Substitutions in a nanobody against a Chloroflexota histidine phosphatase family protein

The nanobody covered a patch of its target, a histidine phosphatase family protein from Chloroflexota, made up mainly of one face of a helix, the loop after it and a neighboring stretch of chain. The patch mixed nonpolar side chains with amides and backbone groups available for hydrogen bonding. All structures and outcomes described here were computed, and none was measured in an experiment.

Target sequence: MLKVKIKKDIFEHMLEELYLIRHAAPDRSIKTPYNIHPGPPLTSDGRQEALQTAVWLQDRGIEHLFASPFERTRETADIIVDWLAMPFTYINTLREGAPGETMDQIRARMAGLFAQLDNGLLRRVVLISHGAPIRALLQHTTQDRIDLSTHNYDSGNNTPTSGVWHGIRDVTSWSWELAFHPVRELV

Starting nanobody sequence: EVQLVESGGGVVQPGGSLRLSCAASGFTISDSFMYWYRQAAGIERELIASIGVENVTLYVDSVKGRFTISRDNSENTMYLQMNSLRAEDTGLYYCATLDVEGGSSTKVWGQGTLVTVSS

Computed backbone of the complex, before any changes:
């Protein structure tokens, strides 16, 4: 009988899928600074975007949603959570880049969150955040191999408002696609 | 040097309670990802509870409502309060933390503390 070699200090990575969602369209007419909490709220069009994203997320086996506490991400999360009726948590780690915070610092906190989730209990998770934190995570999980050059929305953001990057674990790396971005209805 | 030391294990009757402690040294637990695992005889270690940044807690279904993970930052110690214990909770309980230096992650383990639930 052959003994099975088991490395007792090696644990399976639980995280299988990630959904990275940028907040829906914020009210750009409000003079509240974008990068200082709470920031501006959503427009009515933004709320409609968030609802489209909520509908798209339905029946995907999502187990938990984490959201930035900024007003625009809070409102986006509230719409999605209300539609999906699922557990959620606000965490500051998902916050917008702060004044004076470097991209390396943003990447460090996002990499830490990823490591926590990847060594945790959840298989399919939604993260609602902002452009720079999302880009940092896309770059971190692909060892900077992801090509974002064709993704340019509003002020040079790699993610459209209420857009969804869907990531799937591929052995030691992650595969990403921009799987959804809402459309506005013209009247 | 990062070290974790578990304590508080023992023998308890079904329906009883125990509180496990995980004393940390060499790092500050308030900013760390901390975990409780258990290992029954002949079974792989299973993650049962976690506490992350901002004290966000997660539990497996088999312990929800019975176990509570917490931490005391002034004592640099994590706890697992175990209530309504069952025979199937018997096992070696480990705490762990993640070392995320340089964007990679490795787990740092305690030695374990034994919990026996028997009548």
């Amino acid at each position: 009988m052959l003994k099975v070699k088991i490395k007792k200090d090696i644990f399976e990575h639980m995280l299988e899928e990630l959904y990275l969602i940028r907040h829906a369209a914020p009210d750009r007419s409000i003079k509240t600074p974008y990068n200082i909490h709470p920031g501006p709220p959503l427009t009515s069009d933004g709320r409609q975007e968030a609802l489209q994203t909520a509908v798209w997320l339905q029946d995907r086996g999502i187990e938990h949603l984490f959201a930035s506490p900024f007003e625009r991400t809070r409102e986006t999360a509230d719409i999605i959570v209300d539609w999906l009726a699922m557990p959620f948590t606000y965490i500051n780690t998902l916050r917008e880049g702060a004044p004076g915070e470097t991209m390396d610092q943003i990447r460090a906190r996002m990499a830490g969150l990823f490591a926590q989730l990847d060594n945790g209990l959840l298989r399919r998770v939604v993260l609602i955040s902002h452009g720079a934190p999302i880009r940092a995570l896309l770059q971190h999980t692909t060892q900077d191999r992801i090509d974002l050059s064709t993704h340019n929305y509003d002020s040079g953001n790699n993610t459209p408002t209420s857009g969804v990057w869907h990531g799937i674990r591929d052995v030691t790396s992650w595969s990403w696609e921009l799987a959804f971005h809402p459309v506005r209805e013209l009247v | 040097e990062v070290q974790l030391v578990e304590s508080g294990g023992g023998v308890v009757q079904p329906g009883g309670s125990l509180r496990l402690s995980c004393a940390a040294s060499g790092f500050t637990i308030s900013d760390s990802f901390m975990y409780w695992y258990r290992q029954a005889a002949g079974i792989e270690r299973e993650l049962i509870a976690s506490i992350g940044v901002e004290n966000v807690t997660l539990y497996v279904d088999s312990v929800k409502g019975r176990f509570t993970i917490s931490r005391d930052n002034s004592e640099n110690t994590m706890y697992l309060q175990m209530n309504s214990l069952r025979a199937e909770d018997t096992g070696l309980y480990y705490c762990a933390t993640l070392d995320v230096e340089g964007g990679s992650s490795t787990k740092v383990w305690g030695q374990g503390t034994l919990v026996t639930v028997s009548s």

Residues are numbered sequentially along each chain, without an antibody numbering scheme. In the starting model, the binder's CDR1 and CDR3 loops met the target helix between Gly112 and Asn119, while CDR2 reached target Thr89, Ile91, Asn92 and Leu122. Each candidate was made from the best design so far and compared with it.

1. Tyr35Trp in CDR1, together with Gly52Ala in CDR2, gave lower predicted affinity. Binder Tyr35 had hydrogen-bonded to the backbone of target Gln116 and rested against target Asn119, while binder Gly52 had only grazed that glutamine. Tryptophan lacks the tyrosine hydroxyl, and both substitutions add bulk, so either could have disturbed the fit. The candidate could not be placed reliably on the target, leaving its contacts unknown.

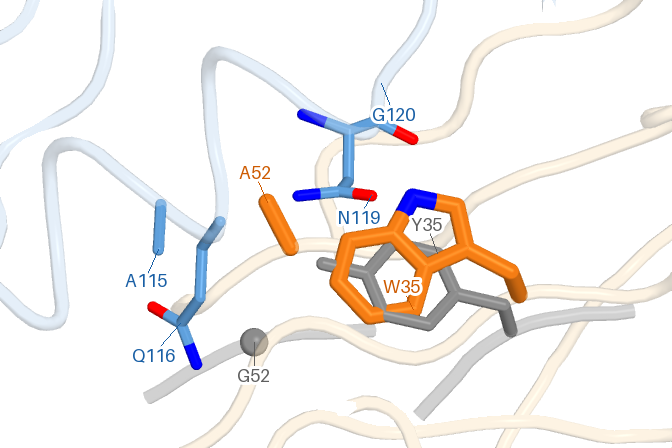
Tyr35Trp and Gly52Ala near target Gln116 and Asn119, with old side chains in gray, new ones in orange and target residues in blue. Only one of the repeated predictions is pictured each time, with dashes for its possible hydrogen bonds; the text follows the consensus of the predictions, so the two can differ.

2. Phe33Val in CDR1 with Glu54Ile in CDR2 was strongly disfavored by the calculation. Binder Phe33 had lain against target Gly112 and Gln116, and binder Glu54 had touched target Ile91 and Asn92, hydrogen-bonding to the latter's backbone. No dependable binding geometry emerged. Valine probably could not cover the helix as a broad ring does, but the two effects were not separated.

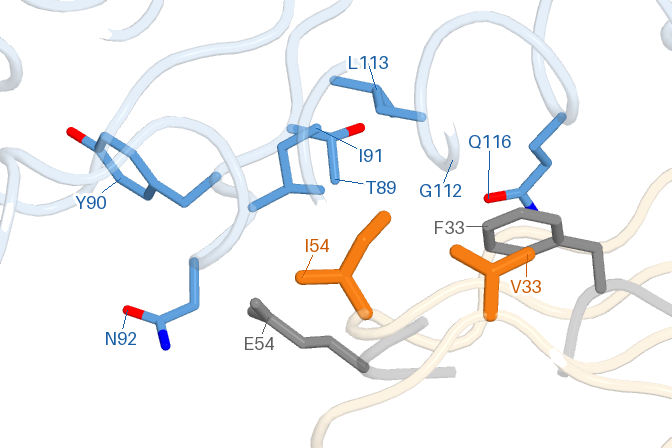
Phe33Val and Glu54Ile with target Ile91, Asn92, Gly112 and Gln116.

3. Val53Leu in CDR2 left predicted affinity about the same, and the starting design was retained. The valine had only brushed target Thr93 and Gln116. In a shifted pose, leucine reached target Leu113, and its backbone hydrogen-bonded to target Gln116. Binder Phe33 also gained contact with target Ala115 and binder Glu54 bonded to target Thr93, while binder Lys107 left target Asn119. New contacts thus brought no net advantage.

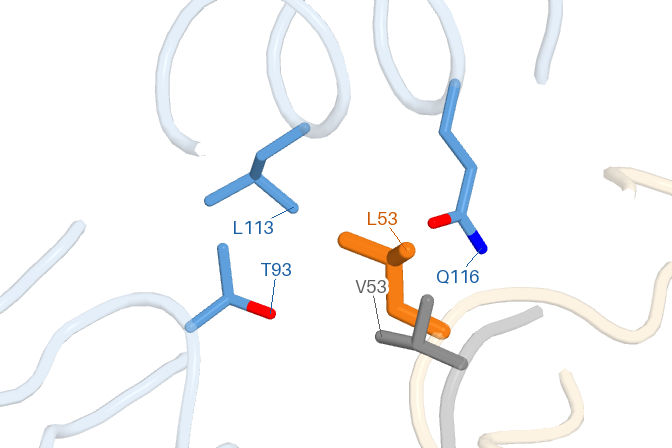
Val53Leu beside target Thr93, Leu113 and Gln116.

4. With Leu58Val in CDR2 and Leu98Gln in CDR3, the nanobody was far less likely to bind, by the model. Binder Leu58 had leaned on target Leu122, and binder Leu98 on target Ala115 and Asn119. The new complex was too uncertain to interpret. A polar amide may have suited the helix less well than leucine, or valine's branching near the backbone may have fitted poorly by the target loop.

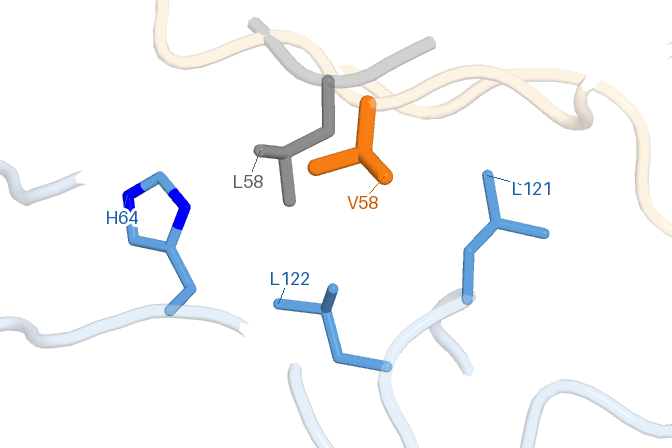
Leu58Val with target His64, Leu121 and Leu122.

5. The predicted effect of Phe33His alone, in CDR1, was negative. Phenylalanine had covered target Gly112 and Gln116, whereas the histidine variant had no trustworthy placement. Histidine keeps a flat ring but is smaller and more polar, which suggested that this part of the helix preferred a broad nonpolar partner.

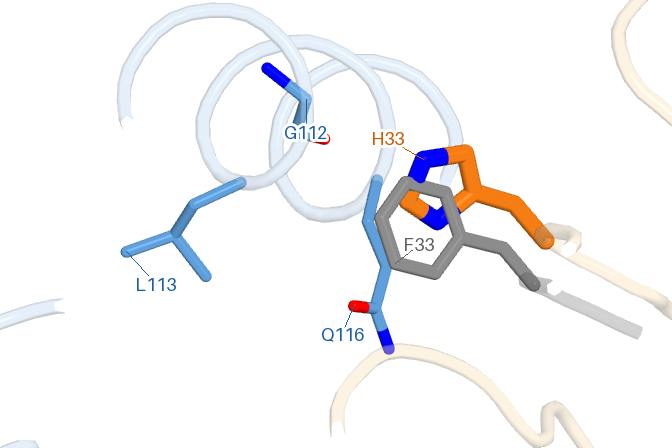
Phe33His next to target Gly112, Leu113 and Gln116.

6. Val56His and Leu58Ile, both in CDR2, lowered predicted affinity. The original residues had contacted target Thr89 and Leu122, respectively, and the model could not position their replacements with confidence. Histidine brings size and polarity, while isoleucine moves leucine's branch closer to the backbone. Either might have been a poor match.

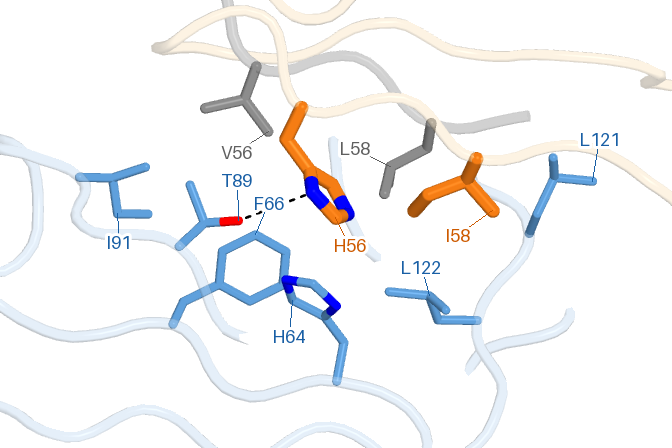
Val56His and Leu58Ile among target His64, Phe66, Thr89 and Leu122.

7. Leu98Pro in CDR3 was disfavored by the calculation, so the starting sequence remained the best design so far. Leucine had sat against target Ala115 and Asn119, and no reliable complex was obtained with proline. Proline has less reach and restricts the backbone, so it may have both removed packing and distorted the loop.

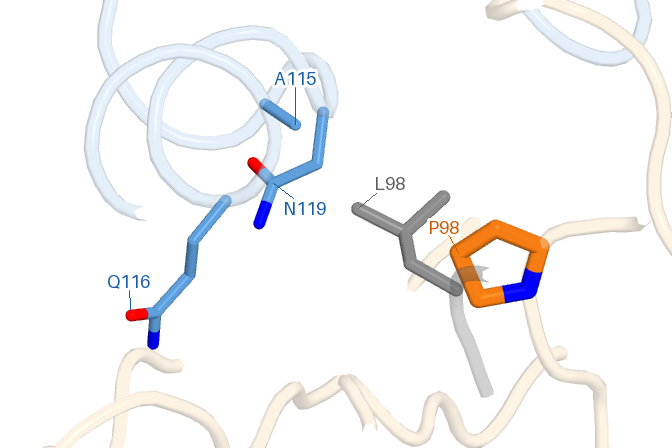
Leu98Pro with target Ala115, Gln116 and Asn119.

8. Leu58Ala in CDR2 plus Asp99Arg in CDR3 gave higher predicted affinity and became the best design so far. Where leucine had touched target Leu122, alanine met both Leu121 and Leu122. Binder position 99 made no lasting target contact before or after. The pose shifted: binder Tyr37 gained a hydrogen bond to target Asn119, and binder Phe33 traded target Gly112 for Leu117. Binder Glu54 moved onto target Thr89, losing its contact with target Ile91 and its bond to the Asn92 backbone. The small alanine may have let the nanobody settle differently, although the charge reversal could also have contributed.

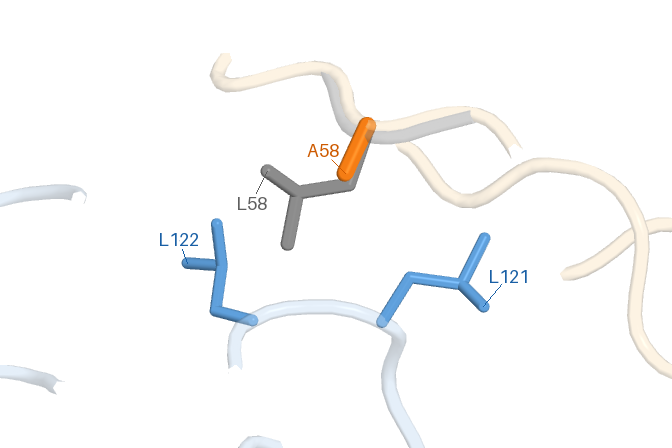
Leu58Ala by target Leu121 and Leu122, with the old binder superimposed on the new pose.

9. Ser32Lys in CDR1 had a negative predicted effect and was not kept. Serine and lysine alike made only glancing contact with target Gln116, so the contacts did not explain the result.

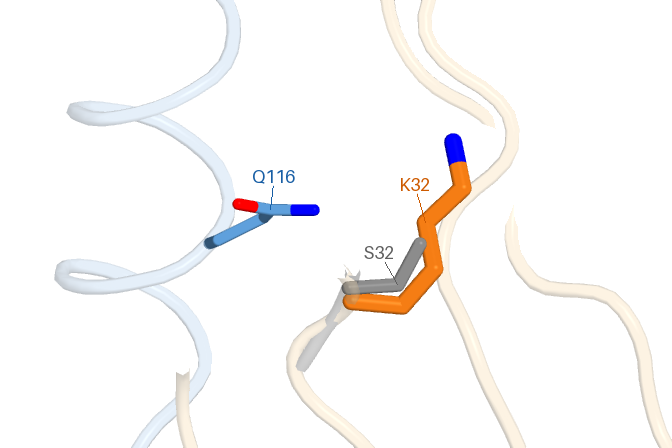
Ser32Lys near target Gln116.

10. For Tyr35Gln in CDR1 combined with Glu54Leu in CDR2, predicted affinity was far lower. Binder Tyr35 had bonded to the backbone of target Gln116 and lain against target Asn119 and Gly120, while binder Glu54 had touched target Thr89. The candidate's placement was unresolved. Glutamine can form hydrogen bonds but lacks tyrosine's reach and flat surface, a plausible cost that could not be separated from the leucine's effect.

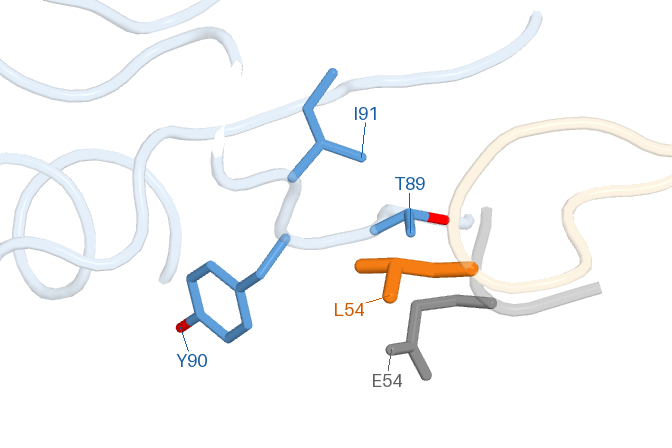
Glu54Leu with target Thr89, Tyr90 and Ile91.

11. Glu54Gly in CDR2 was strongly favored by the calculation and was carried forward. Glutamate had pressed against target Thr89, which glycine hardly reached, and binder Val56 lost its contact with that threonine too. Added packing therefore did not account for the gain. Removing the side chain may have relieved crowding or the cost of partly burying a charge, or glycine may have allowed an easier turn in the loop.

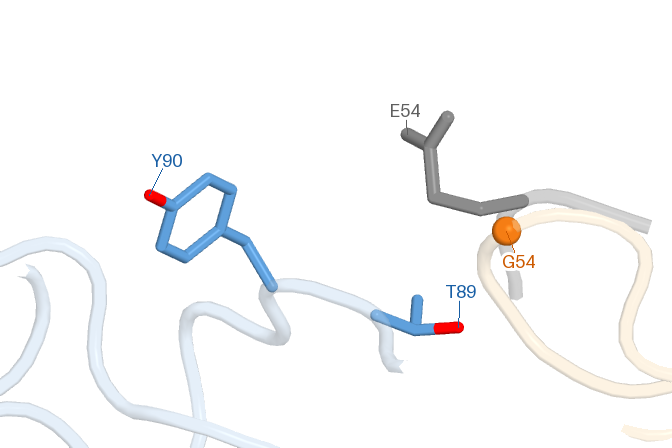
Glu54Gly beside target Thr89 and Tyr90.

12. Ser50Asp and Val53Leu, both in CDR2, made the nanobody more likely to bind, by the model, and both joined the best design so far. Serine had only skimmed target Gly120 and Leu121, whereas aspartate sat against the glycine and hydrogen-bonded to the leucine's backbone. A carboxylate is a good partner for an exposed backbone NH. Binder position 53 contacted target Ile91 before and after. The new bond made aspartate the likelier contributor, but Val53Leu had been tested alone only in the starting background, so the credit remained uncertain.

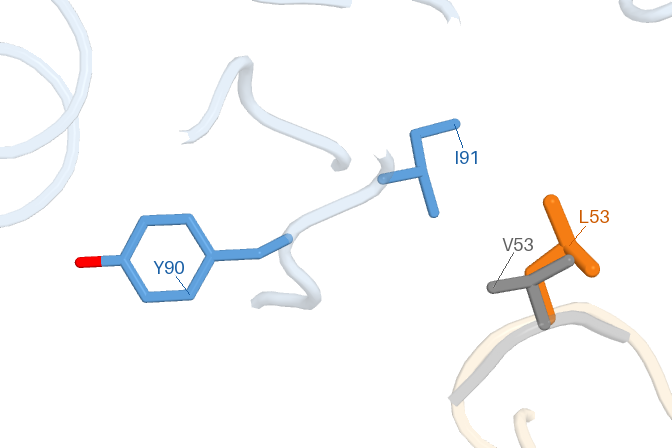
Val53Leu next to target Tyr90 and Ile91.

13. Phe33His in CDR1 with Gly54Asp in CDR2 had a large negative predicted effect. Phenylalanine had spanned target Leu113, Gln116 and Leu117, but histidine kept only the glutamine. Aspartate settled against target Thr89, and binder Tyr37 lost its hydrogen bond to target Asn119. The loss of nonpolar packing was consistent with candidate 5, and putting an acid back at binder position 54 may have added to the penalty.

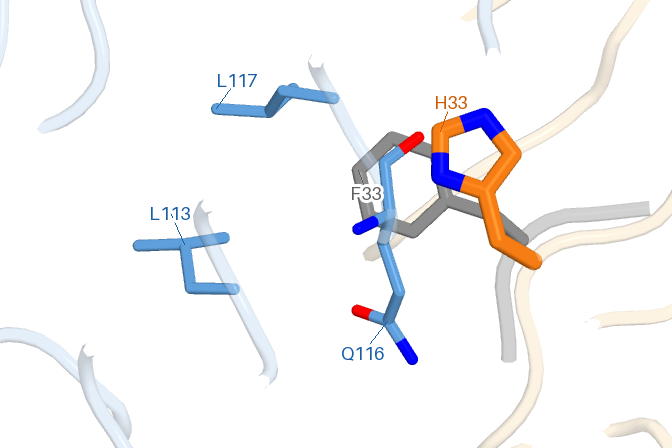
Phe33His with target Leu113, Gln116 and Leu117.

14. The CDR2 pair Leu53His and Gly54Gln was disfavored by the calculation. In a shifted pose, histidine kept leucine's contact with target Ile91, while glutamine met target Thr89 and hydrogen-bonded to the backbone of target Tyr90. That bond was apparently outweighed, perhaps by placing a polar ring against isoleucine or by giving up glycine's small size and flexibility.

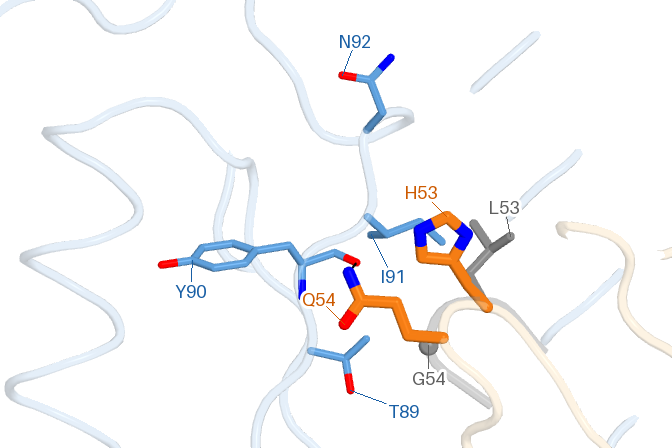
Leu53His and Gly54Gln along target Thr89, Tyr90 and Ile91.

15. Val100Ile and Ser105Glu in CDR3 left predicted affinity essentially unchanged, and neither was kept. Isoleucine rested on target Gly112 as valine had, and glutamate, like serine, scarcely reached target Ala115. The pose shifted and binder Tyr37 lost its hydrogen bond to target Asn119, with no clear net cost.

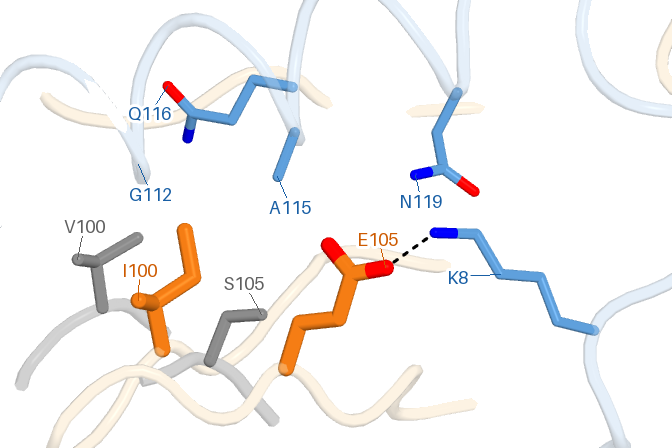
Val100Ile and Ser105Glu near target Gly112, Ala115 and Asn119.

Candidate 12 was the best design overall. It carried Ser50Asp, Val53Leu, Glu54Gly, Leu58Ala and Asp99Arg, its predicted affinity was far higher than that of the starting design, and its interface was modelled with confidence.

Final nanobody sequence: EVQLVESGGGVVQPGGSLRLSCAASGFTISDSFMYWYRQAAGIERELIADIGLGNVTAYVDSVKGRFTISRDNSENTMYLQMNSLRAEDTGLYYCATLRVEGGSSTKVWGQGTLVTVSS

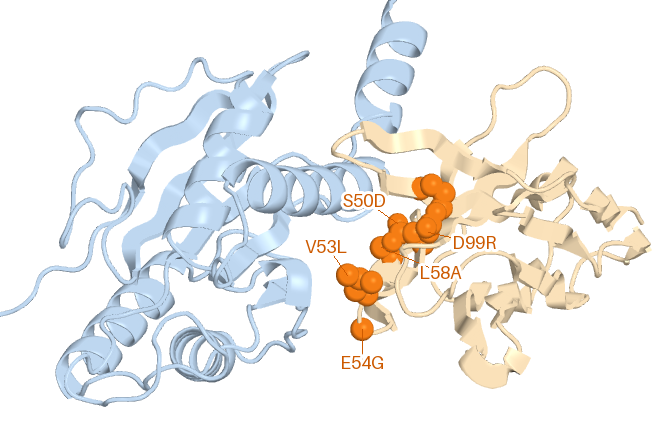
The whole final complex, with the target in pale blue, the binder in pale orange and side chains that differ from the start as orange spheres.

Along the target helix, the predictions favored aromatic and nonpolar side chains with hydrogen bonds beside them. Binder Phe33 covered target Leu113, Gln116 and Leu117, binder Tyr35 bonded to the backbone of target Gln116, and binder Leu98 lay against target Ala115, Gln116 and Asn119. Binder Tyr37 and Lys107, which were never varied, both bonded to that asparagine. Every candidate that replaced binder Phe33, Tyr35 or Leu98 was disfavored, though only Phe33His and Leu98Pro were tested alone.

At the target loop from Gly120 to Leu122, the favored designs had a hydrogen-bond acceptor at binder position 50 and a small side chain at 58, each introduced alongside another substitution. Binder framework residues Leu47 and Val60 added nonpolar contact there. Elsewhere in the final model, binder Val56 touched target His64, Phe66 and Thr89, and binder Glu44 formed a salt bridge with target Lys8, although it lay close to the like charge of target Glu12.

Near target Thr89 and Ile91, the predictions favored an aliphatic residue at binder position 53 and, most clearly, glycine at 54. Overall, they argued against an acid at binder position 54, a smaller or more polar residue at 33, proline at 98 and lysine at 32, and against judging a substitution only by the contacts it adds.